# An antibody against a Bacteroidales Ig-like protein, swap by swap

Our target was a bacterial Ig-like domain-containing protein from Bacteroidales, or possibly just one domain of it. The site spanned several strands and an adjoining loop, mixing acidic, polar and hydrophobic side chains. The binder was an antibody Fv, numbered sequentially along each chain.

The target: MLETYINSLDIRMELEDSIFSMYPDTLHMNIINNSDYKLLTGSRYSMKYFESGIWKSISQLENTIWADVEIPVDPQSSRGSDAILFIRNLKPGRYRIEKEFSIVIPTIKRSPNNIRITLSDEFILK

The starting design: VH: EVQLVESGGGLVQPGGSLRLSCAASGFTIDFIKMHWVRQAPGKGLEWVASIKASSGSTSYADSVKGRFTISADTSKNTAYLQMNSLRAEDTAVYYCARKPDSISGGNAFHYWGQGTLVTVSS VL: DIQMTQSPSSLSASVGDRVTITCRASQSRYDEVAWYQQKPGKAPKLLIYSTDKLQSGVPSRFSGSRSGTDFTLTISSLQPEDFATYYCQQKNVIYYTFGQGTKVEIK

Folding the sequences together gives this model.
Amino acid sequence: MLETYINSLDIRMELEDSIFSMYPDTLHMNIINNSDYKLLTGSRYSMKYFESGIWKSISQLENTIWADVEIPVDPQSSRGSDAILFIRNLKPGRYRIEKEFSIVIPTIKRSPNNIRITLSDEFILK
Amino acid sequence: EVQLVESGGGLVQPGGSLRLSCAASGFTIDFIKMHWVRQAPGKGLEWVASIKASSGSTSYADSVKGRFTISADTSKNTAYLQMNSLRAEDTAVYYCARKPDSISGGNAFHYWGQGTLVTVSS
Amino acid sequence: DIQMTQSPSSLSASVGDRVTITCRASQSRYDEVAWYQQKPGKAPKLLIYSTDKLQSGVPSRFSGSRSGTDFTLTISSLQPEDFATYYCQQKNVIYYTFGQGTKVEIK
Repeated sequence: MLETYINSLDIRMELEDSIFSMYPDTLHMNIINNSDYKLLTGSRYSMKYFESGIWKSISQLENTIWADVEIPVDPQSSRGSDAILFIRNLKPGRYRIEKEFSIVIPTIKRSPNNIRITLSDEFILK
Repeated sequence: EVQLVESGGGLVQPGGSLRLSCAASGFTIDFIKMHWVRQAPGKGLEWVASIKASSGSTSYADSVKGRFTISADTSKNTAYLQMNSLRAEDTAVYYCARKPDSISGGNAFHYWGQGTLVTVSS
Repeated sequence: DIQMTQSPSSLSASVGDRVTITCRASQSRYDEVAWYQQKPGKAPKLLIYSTDKLQSGVPSRFSGSRSGTDFTLTISSLQPEDFATYYCQQKNVIYYTFGQGTKVEIK
């Protein structure tokens, strides 16, 4: 019931560009929050590479030191978010960028009990 | 060669419905945002709606929100604009548009169809 | 919401004149503007993207610039084929906004 409700919320992430003929420095993302809840995220992202029918994690991002920031996305709003592409040796192929968000659920009696979701979008390096 | 061909325009009464198609060739629409931009006779350009088929993500201008629905069929390489509750002010040439393949194109529309005319009149 | 105020709405000029068209943005997430040319009965044609970058195949007499919230398209020496309507365009996250247009006519 809770999972079904959360999945019904219109919360999305999309890349501004999804096909790159030249290796990009930055992935420009748009966060669309058509829910009544505030979202929180940070600078951290992860990526996967599609190979042989499966998505494989790009482990180089596991050792990255991420800025300690909190980035809000207000209810019923959209916000641009840029991801610096630190890894410079990716092969041509199909990729997925992933980013974790917290949905802030306010309560009267305790700190908000945040629900975590992962938003993603795909891109192609040629 | 990238080509966009709009179809489905015509004459319709106020309150009526019409579906526009944008057939794409020279690329696949799966990962490319597709846009509708309209131009009323003798007036300027107005962005209407966008879709990214791979994610299903859609966006709409306030003037059409709740009345228009953008969709895509990747198997036919075609985007659609379903227009309901049509009003006289929706009378326009409707263009299909997209950005260049590379990041160097910024937030601009390089590729345009020739447009299809929608007339909403009693 | 982003508002694009384009001026002038029309102008008359002679071949060889320097023509300047201005677009003022109220706010912008992406401080970037595109410029289009449109001739009667035809789809718009991209001239300038990312404020000052010339699209491939566009003559070098066209240029774009920015000063604060004012964005400018300049035609350094107007040619007969440049009589058209010009539009600026900006994007705010997922919304796109065009200026109302500037018609350039022969004097």

Every structure and every change in binding you will meet here was computed, and none was checked by experiment. A script chose the swaps, and each mutant was built on the running best and compared with it.

## Heavy-chain Gly57 and light-chain Glu30

We begin with glycine in place of heavy-chain Ser57 and glutamate in place of light-chain Tyr30. The predicted consequence was weaker binding. The serine had hydrogen-bonded to the target's Arg12 and Glu14, and the tyrosine to its Asn30. The mutant could not be placed reliably. Losing those hydroxyls may have mattered, but we cannot say which.

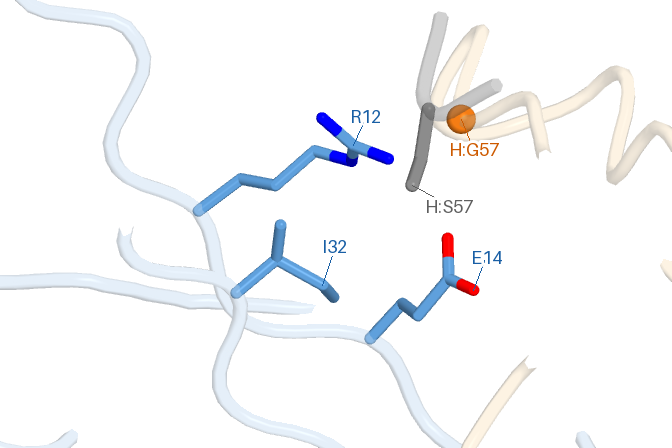
Glycine in place of heavy-chain Ser57 near Arg12 and Glu14, with the old side chain gray, the new residue orange and the target's residues blue. In every panel, a dashed line is a polar contact in that particular model; the discussion ignores those that don't recur across predictions.

## Heavy-chain Phe33 and light-chain Asp92

Here was the deal with phenylalanine in place of heavy-chain Lys33 and aspartate in place of light-chain Asn92: predicted binding was far worse. The lysine had formed a salt bridge with the target's Glu14, while the asparagine had no steady partner. No dependable pose emerged. Both swaps made the binder more negative, plausibly a poor match for nearby glutamates.

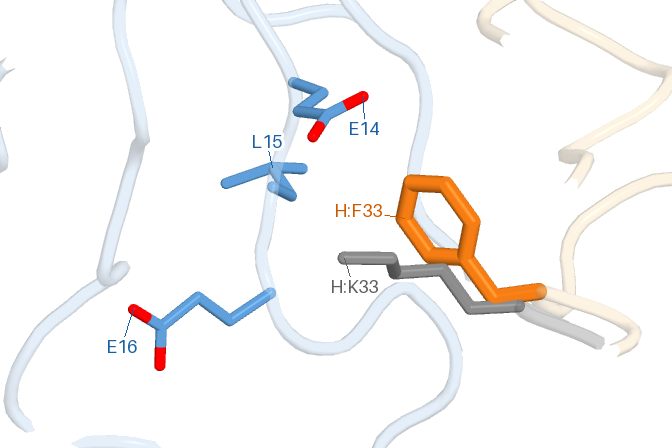
Phenylalanine in place of heavy-chain Lys33, with the target's Glu14, Leu15 and Glu16.

## Heavy-chain Ala103 and Leu109

Alanine in place of heavy-chain Ile103, with leucine in place of heavy-chain Phe109, appeared to improve predicted binding. In this third heavy-chain loop, the isoleucine had only grazed the target's Asp17 and Phe20. The phenylalanine had made no lasting contact, and neither replacement did, so the contacts did not explain the gain. Both swaps were carried forward as the running best.

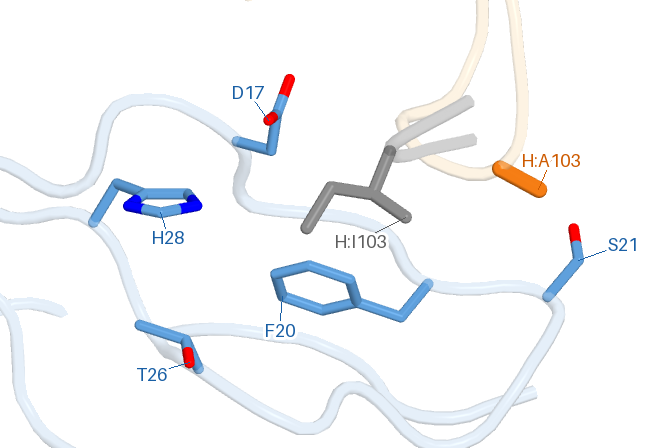
Alanine in place of heavy-chain Ile103, with target residues including Asp17 and Phe20.

## Heavy-chain Tyr52 and light-chain Arg30

With tyrosine in place of heavy-chain Lys52 and arginine in place of light-chain Tyr30, the computed consequence was much weaker binding. The lysine had tied together the target's Leu15 backbone, Ser18 and Asp121, while Tyr30 had by now been resting against Glu16. The mutant's pose was uncertain. A neutral ring cannot reproduce a lysine's salt bridge, though the light-chain swap may have contributed too.

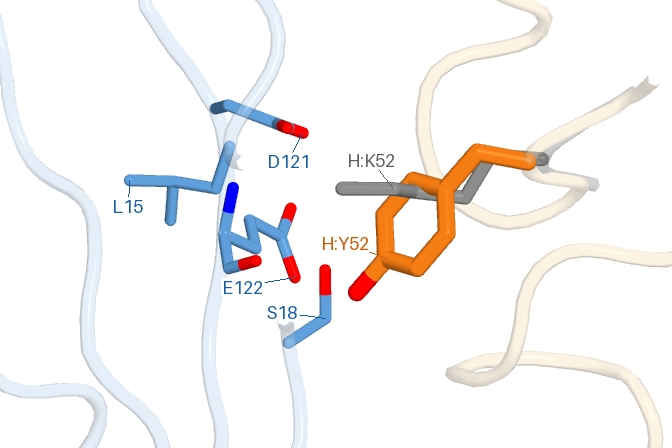
Tyrosine in place of heavy-chain Lys52, laid onto the earlier pose beside the target's Leu15, Ser18 and Asp121.

## Light-chain Phe93

The story with phenylalanine in place of light-chain Val93 was far worse predicted binding. The valine, in the third light-chain loop, had nestled against the target's Asn30, Ser78 and Arg79, its backbone hydrogen-bonding to Asn30. With the ring there, no trustworthy pose was found, suggesting too little room.

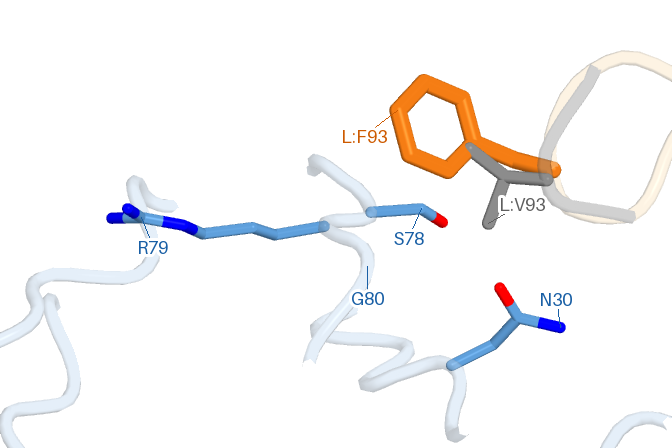
Phenylalanine in place of light-chain Val93, with the target's Asn30, Ser78 and Arg79.

## Light-chain Tyr94

Next door, tyrosine in place of light-chain Ile94 appeared to impair modelled binding severely. The isoleucine had made a hydrophobic contact with the target's Ile32. The mutant had no convincing pose, perhaps because a long, rigid ring could not fit against that strand.

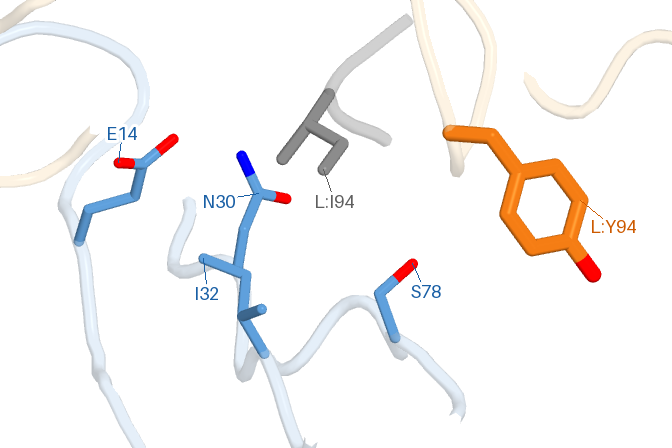
Tyrosine in place of light-chain Ile94, laid onto the earlier pose near the target's Asn30 and Ile32.

## Light-chain Val94

The predicted consequence of valine in place of light-chain Ile94 was much stronger binding. One carbon smaller, valine kept the contact with the target's Ile32 and also packed against Asn30.

Across the interface, heavy-chain Lys33 gained a salt bridge to Glu16, Ser54 hydrogen-bonded to Asp121, and Ser55 settled against Glu14. The heavy chain gave up its hydrogen bonds to Arg12 and one contact with Ile19. The shorter side chain may have let the whole antibody seat better. This mutant became the running best.

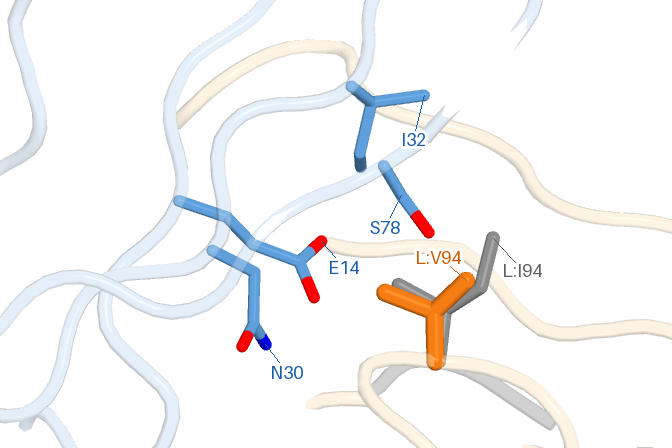
Valine in place of light-chain Ile94, with target residues including Asn30 and Ile32.

## Heavy-chain Ile54

As for isoleucine in place of heavy-chain Ser54, it was predicted to bind far worse. In the second heavy-chain loop, the hydrogen bond to the target's Asp121 gave way to glancing contacts with Arg94 and Glu122. Heavy-chain Lys33 also lost Glu16, and Lys52 lost the Leu15 backbone. A hydrocarbon offers a carboxylate no partner, and the disturbance seemed to spread.

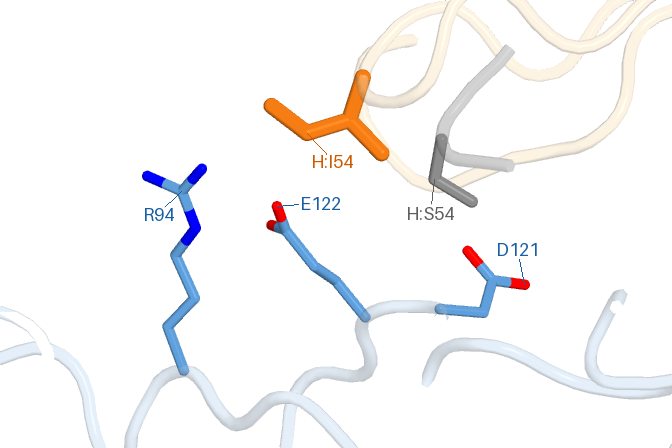
Isoleucine in place of heavy-chain Ser54, with the target's Arg94, Asp121 and Glu122.

## Heavy-chain Gly54 and Asp59

Glycine in place of heavy-chain Ser54, with aspartate in place of heavy-chain Ser59, appeared to impair predicted binding. Glycine lost the hydrogen bond to the target's Asp121. Where Ser59 had brushed Ile32, aspartate formed a salt bridge with Arg12 but sat near the like-charged Glu14. The pose shifted, and the new bridge apparently could not offset the costs.

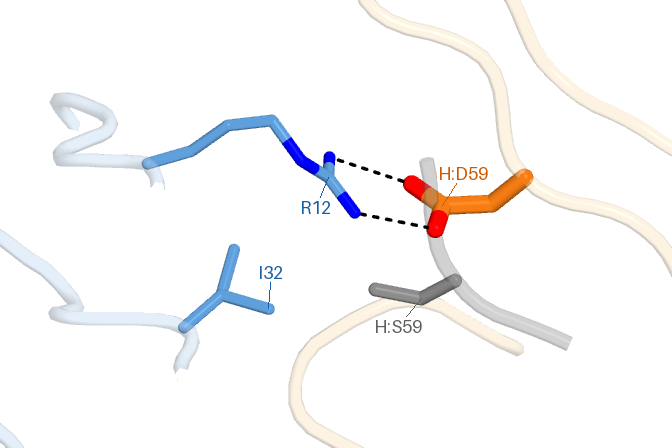
Aspartate in place of heavy-chain Ser59, with the target's Arg12 and Ile32.

## Heavy-chain Ser31 and Ala54

Serine in place of heavy-chain Phe31 and alanine in place of heavy-chain Ser54 greatly weakened computed binding. The ring, in the first heavy-chain loop, had covered the target's Ile19, Glu122 and Ile124, whereas serine reached only Ile19. Alanine could not hydrogen-bond to Asp121. Either loss could have driven the result.

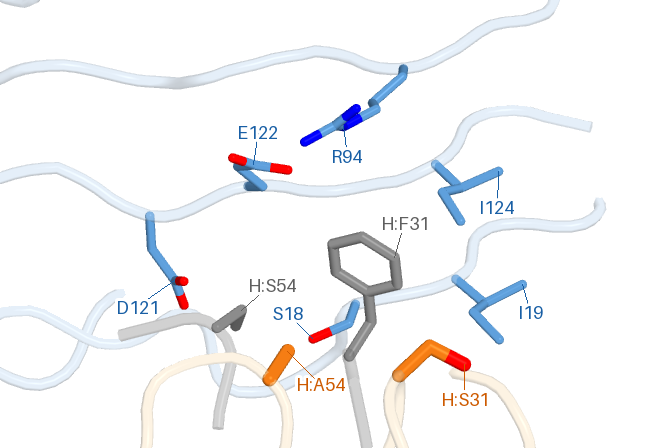
Serine in place of heavy-chain Phe31 and alanine in place of Ser54, with target residues including Ile19, Asp121 and Ile124.

## Heavy-chain Lys100 and light-chain Arg95

Here was the deal with lysine in place of heavy-chain Pro100 and arginine in place of light-chain Tyr95: predicted binding was about the same. The old residues had merely skimmed the target's Asp17 and Ser78, respectively, and neither new charge found a partner. Nearby, heavy-chain Lys99 lost its bridge to Glu16 while Ala103 gained packing on Asp17 and Phe20. The swaps were not kept.

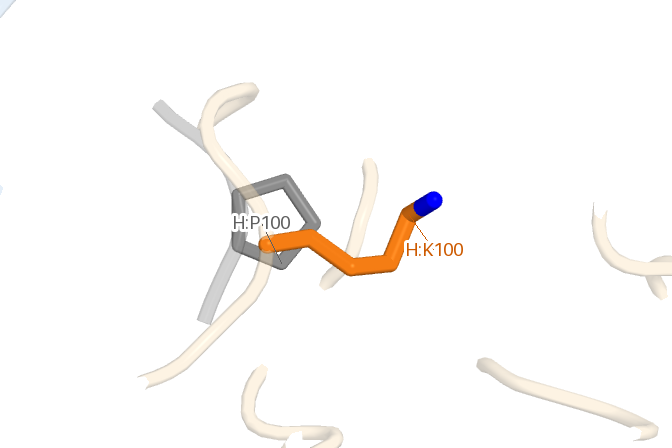
Lysine in place of heavy-chain Pro100, with no target residue close enough to draw.

## Heavy-chain Gly103 and light-chain Gly94

Glycine in place of both heavy-chain Ala103 and light-chain Val94 appeared to impair modelled binding badly. The alanine had scarcely met the target's Asp17, but the valine had packed against Asn30 and Ile32. The mutant's position could not be pinned down. Losing the valine's packing was the likelier cause, although glycine could also have loosened either loop.

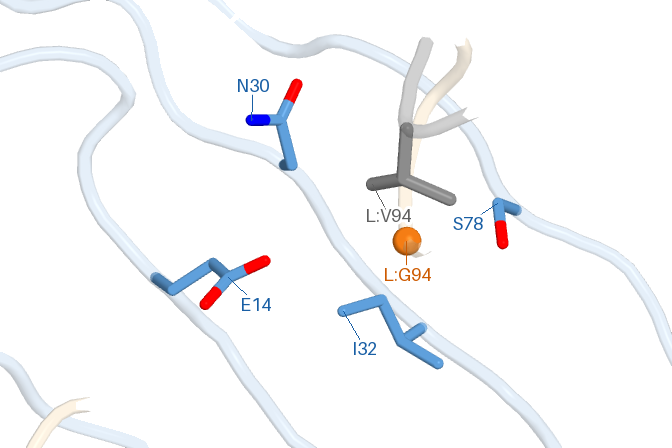
Glycine in place of light-chain Val94, with target residues including Asn30 and Ile32.

## Heavy-chain Val54 and light-chain Ala93

The expected consequence of valine in place of heavy-chain Ser54 and alanine in place of light-chain Val93 was much weaker binding. Once again the hydrogen bond to the target's Asp121 vanished. Alanine still touched Ser78 and Arg79 but no longer reached Asn30. Both chains lost contacts, so neither swap could be singled out.

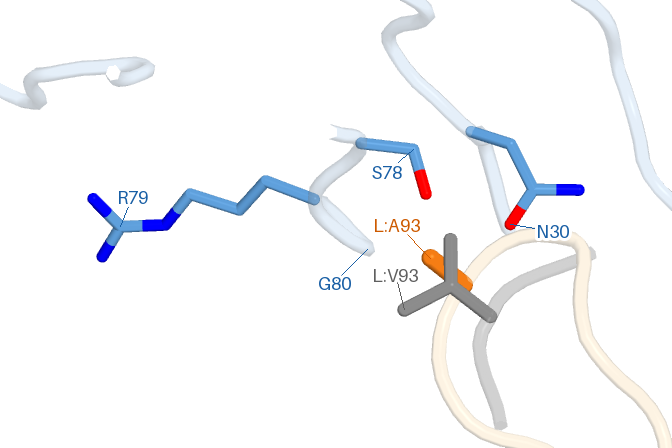
Alanine in place of light-chain Val93, with the target's Asn30, Ser78 and Arg79.

## Light-chain Met95

With methionine in place of light-chain Tyr95, the mutant was predicted to bind about as well as before. The tyrosine had just brushed the target's Ser78, and methionine made no steady contact. This side chain seemed to contribute little, and the running best stood.

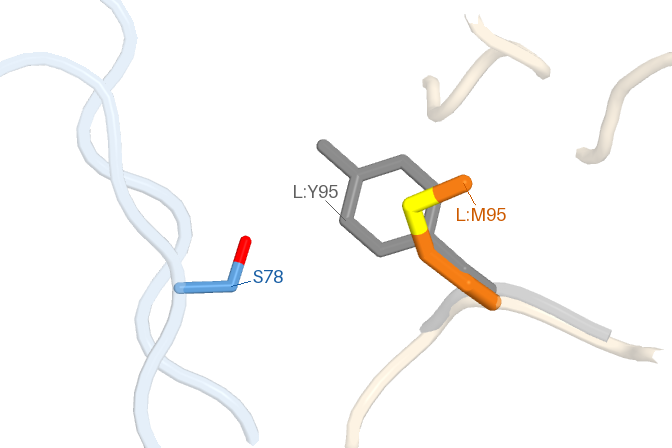
Methionine in place of light-chain Tyr95, with the target's Ser78.

## Heavy-chain Lys55 and light-chain Ser93

Lysine in place of heavy-chain Ser55, with serine in place of light-chain Val93, appeared to impair predicted binding. The lysine still packed on the target's Asp121 and made hydrogen bonds to Arg12 and Ser120, but gave up Ser55's contact with Glu14 and backbone bond to Asp121. The new serine hydrogen-bonded to Ser78 and Arg79 but missed Asn30. Meanwhile, heavy-chain Phe31 lost Glu122 and Ile124, and Ser54 lost Asp121. The new bonds apparently did not repay those losses.

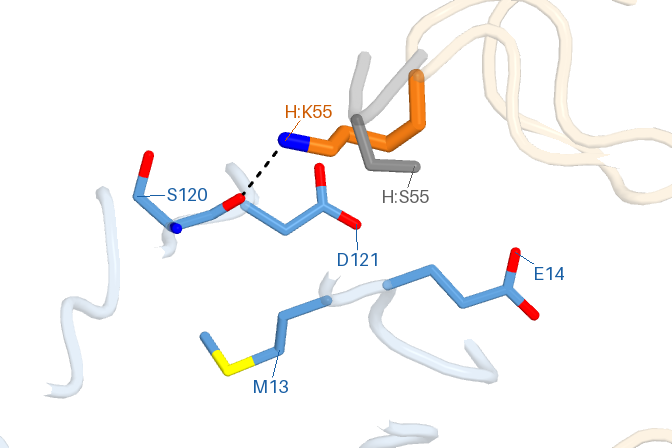
Lysine in place of heavy-chain Ser55, with the target's Glu14, Ser120 and Asp121.

## What this target wanted

The overall best carried alanine in place of heavy-chain Ile103, leucine in place of heavy-chain Phe109, and valine in place of light-chain Ile94. It was predicted to bind far better than the start, with a confidently modelled interface.

The final design: VH: EVQLVESGGGLVQPGGSLRLSCAASGFTIDFIKMHWVRQAPGKGLEWVASIKASSGSTSYADSVKGRFTISADTSKNTAYLQMNSLRAEDTAVYYCARKPDSASGGNALHYWGQGTLVTVSS VL: DIQMTQSPSSLSASVGDRVTITCRASQSRYDEVAWYQQKPGKAPKLLIYSTDKLQSGVPSRFSGSRSGTDFTLTISSLQPEDFATYYCQQKNVVYYTFGQGTKVEIK

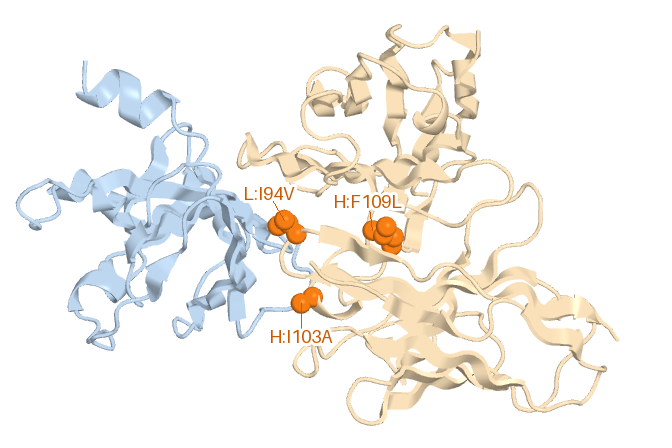
The final complex, with the target pale blue, the binder pale orange and the changed side chains as orange spheres.

So what did the predictions favor? They favored lysines that reached the target's acids: heavy-chain Lys33 at Glu14 and Glu16, Lys52 at Asp121, Lys99 at Glu16 and Asp17, and light-chain Lys91 at Glu16. The first two were swapped only alongside other changes, and the others never, so this rested largely on contacts.

They favored small polar residues at heavy-chain positions 54, 55 and 57, especially Ser54, whose every replacement lost the bond to Asp121 and came with weaker predicted binding. Heavy-chain Phe31 supplied a broad ring over the target's Ile19 and Ile124.

At light-chain positions 93 and 94, against the target's Asn30, Ile32, Ser78 and Arg79, the predictions favored compact, branched hydrophobes, with valine the best tried at both. They argued against aromatic rings there and, less directly, against anything smaller than valine. Light-chain position 95 was tolerant, but added positive charge without a partner brought no predicted gain.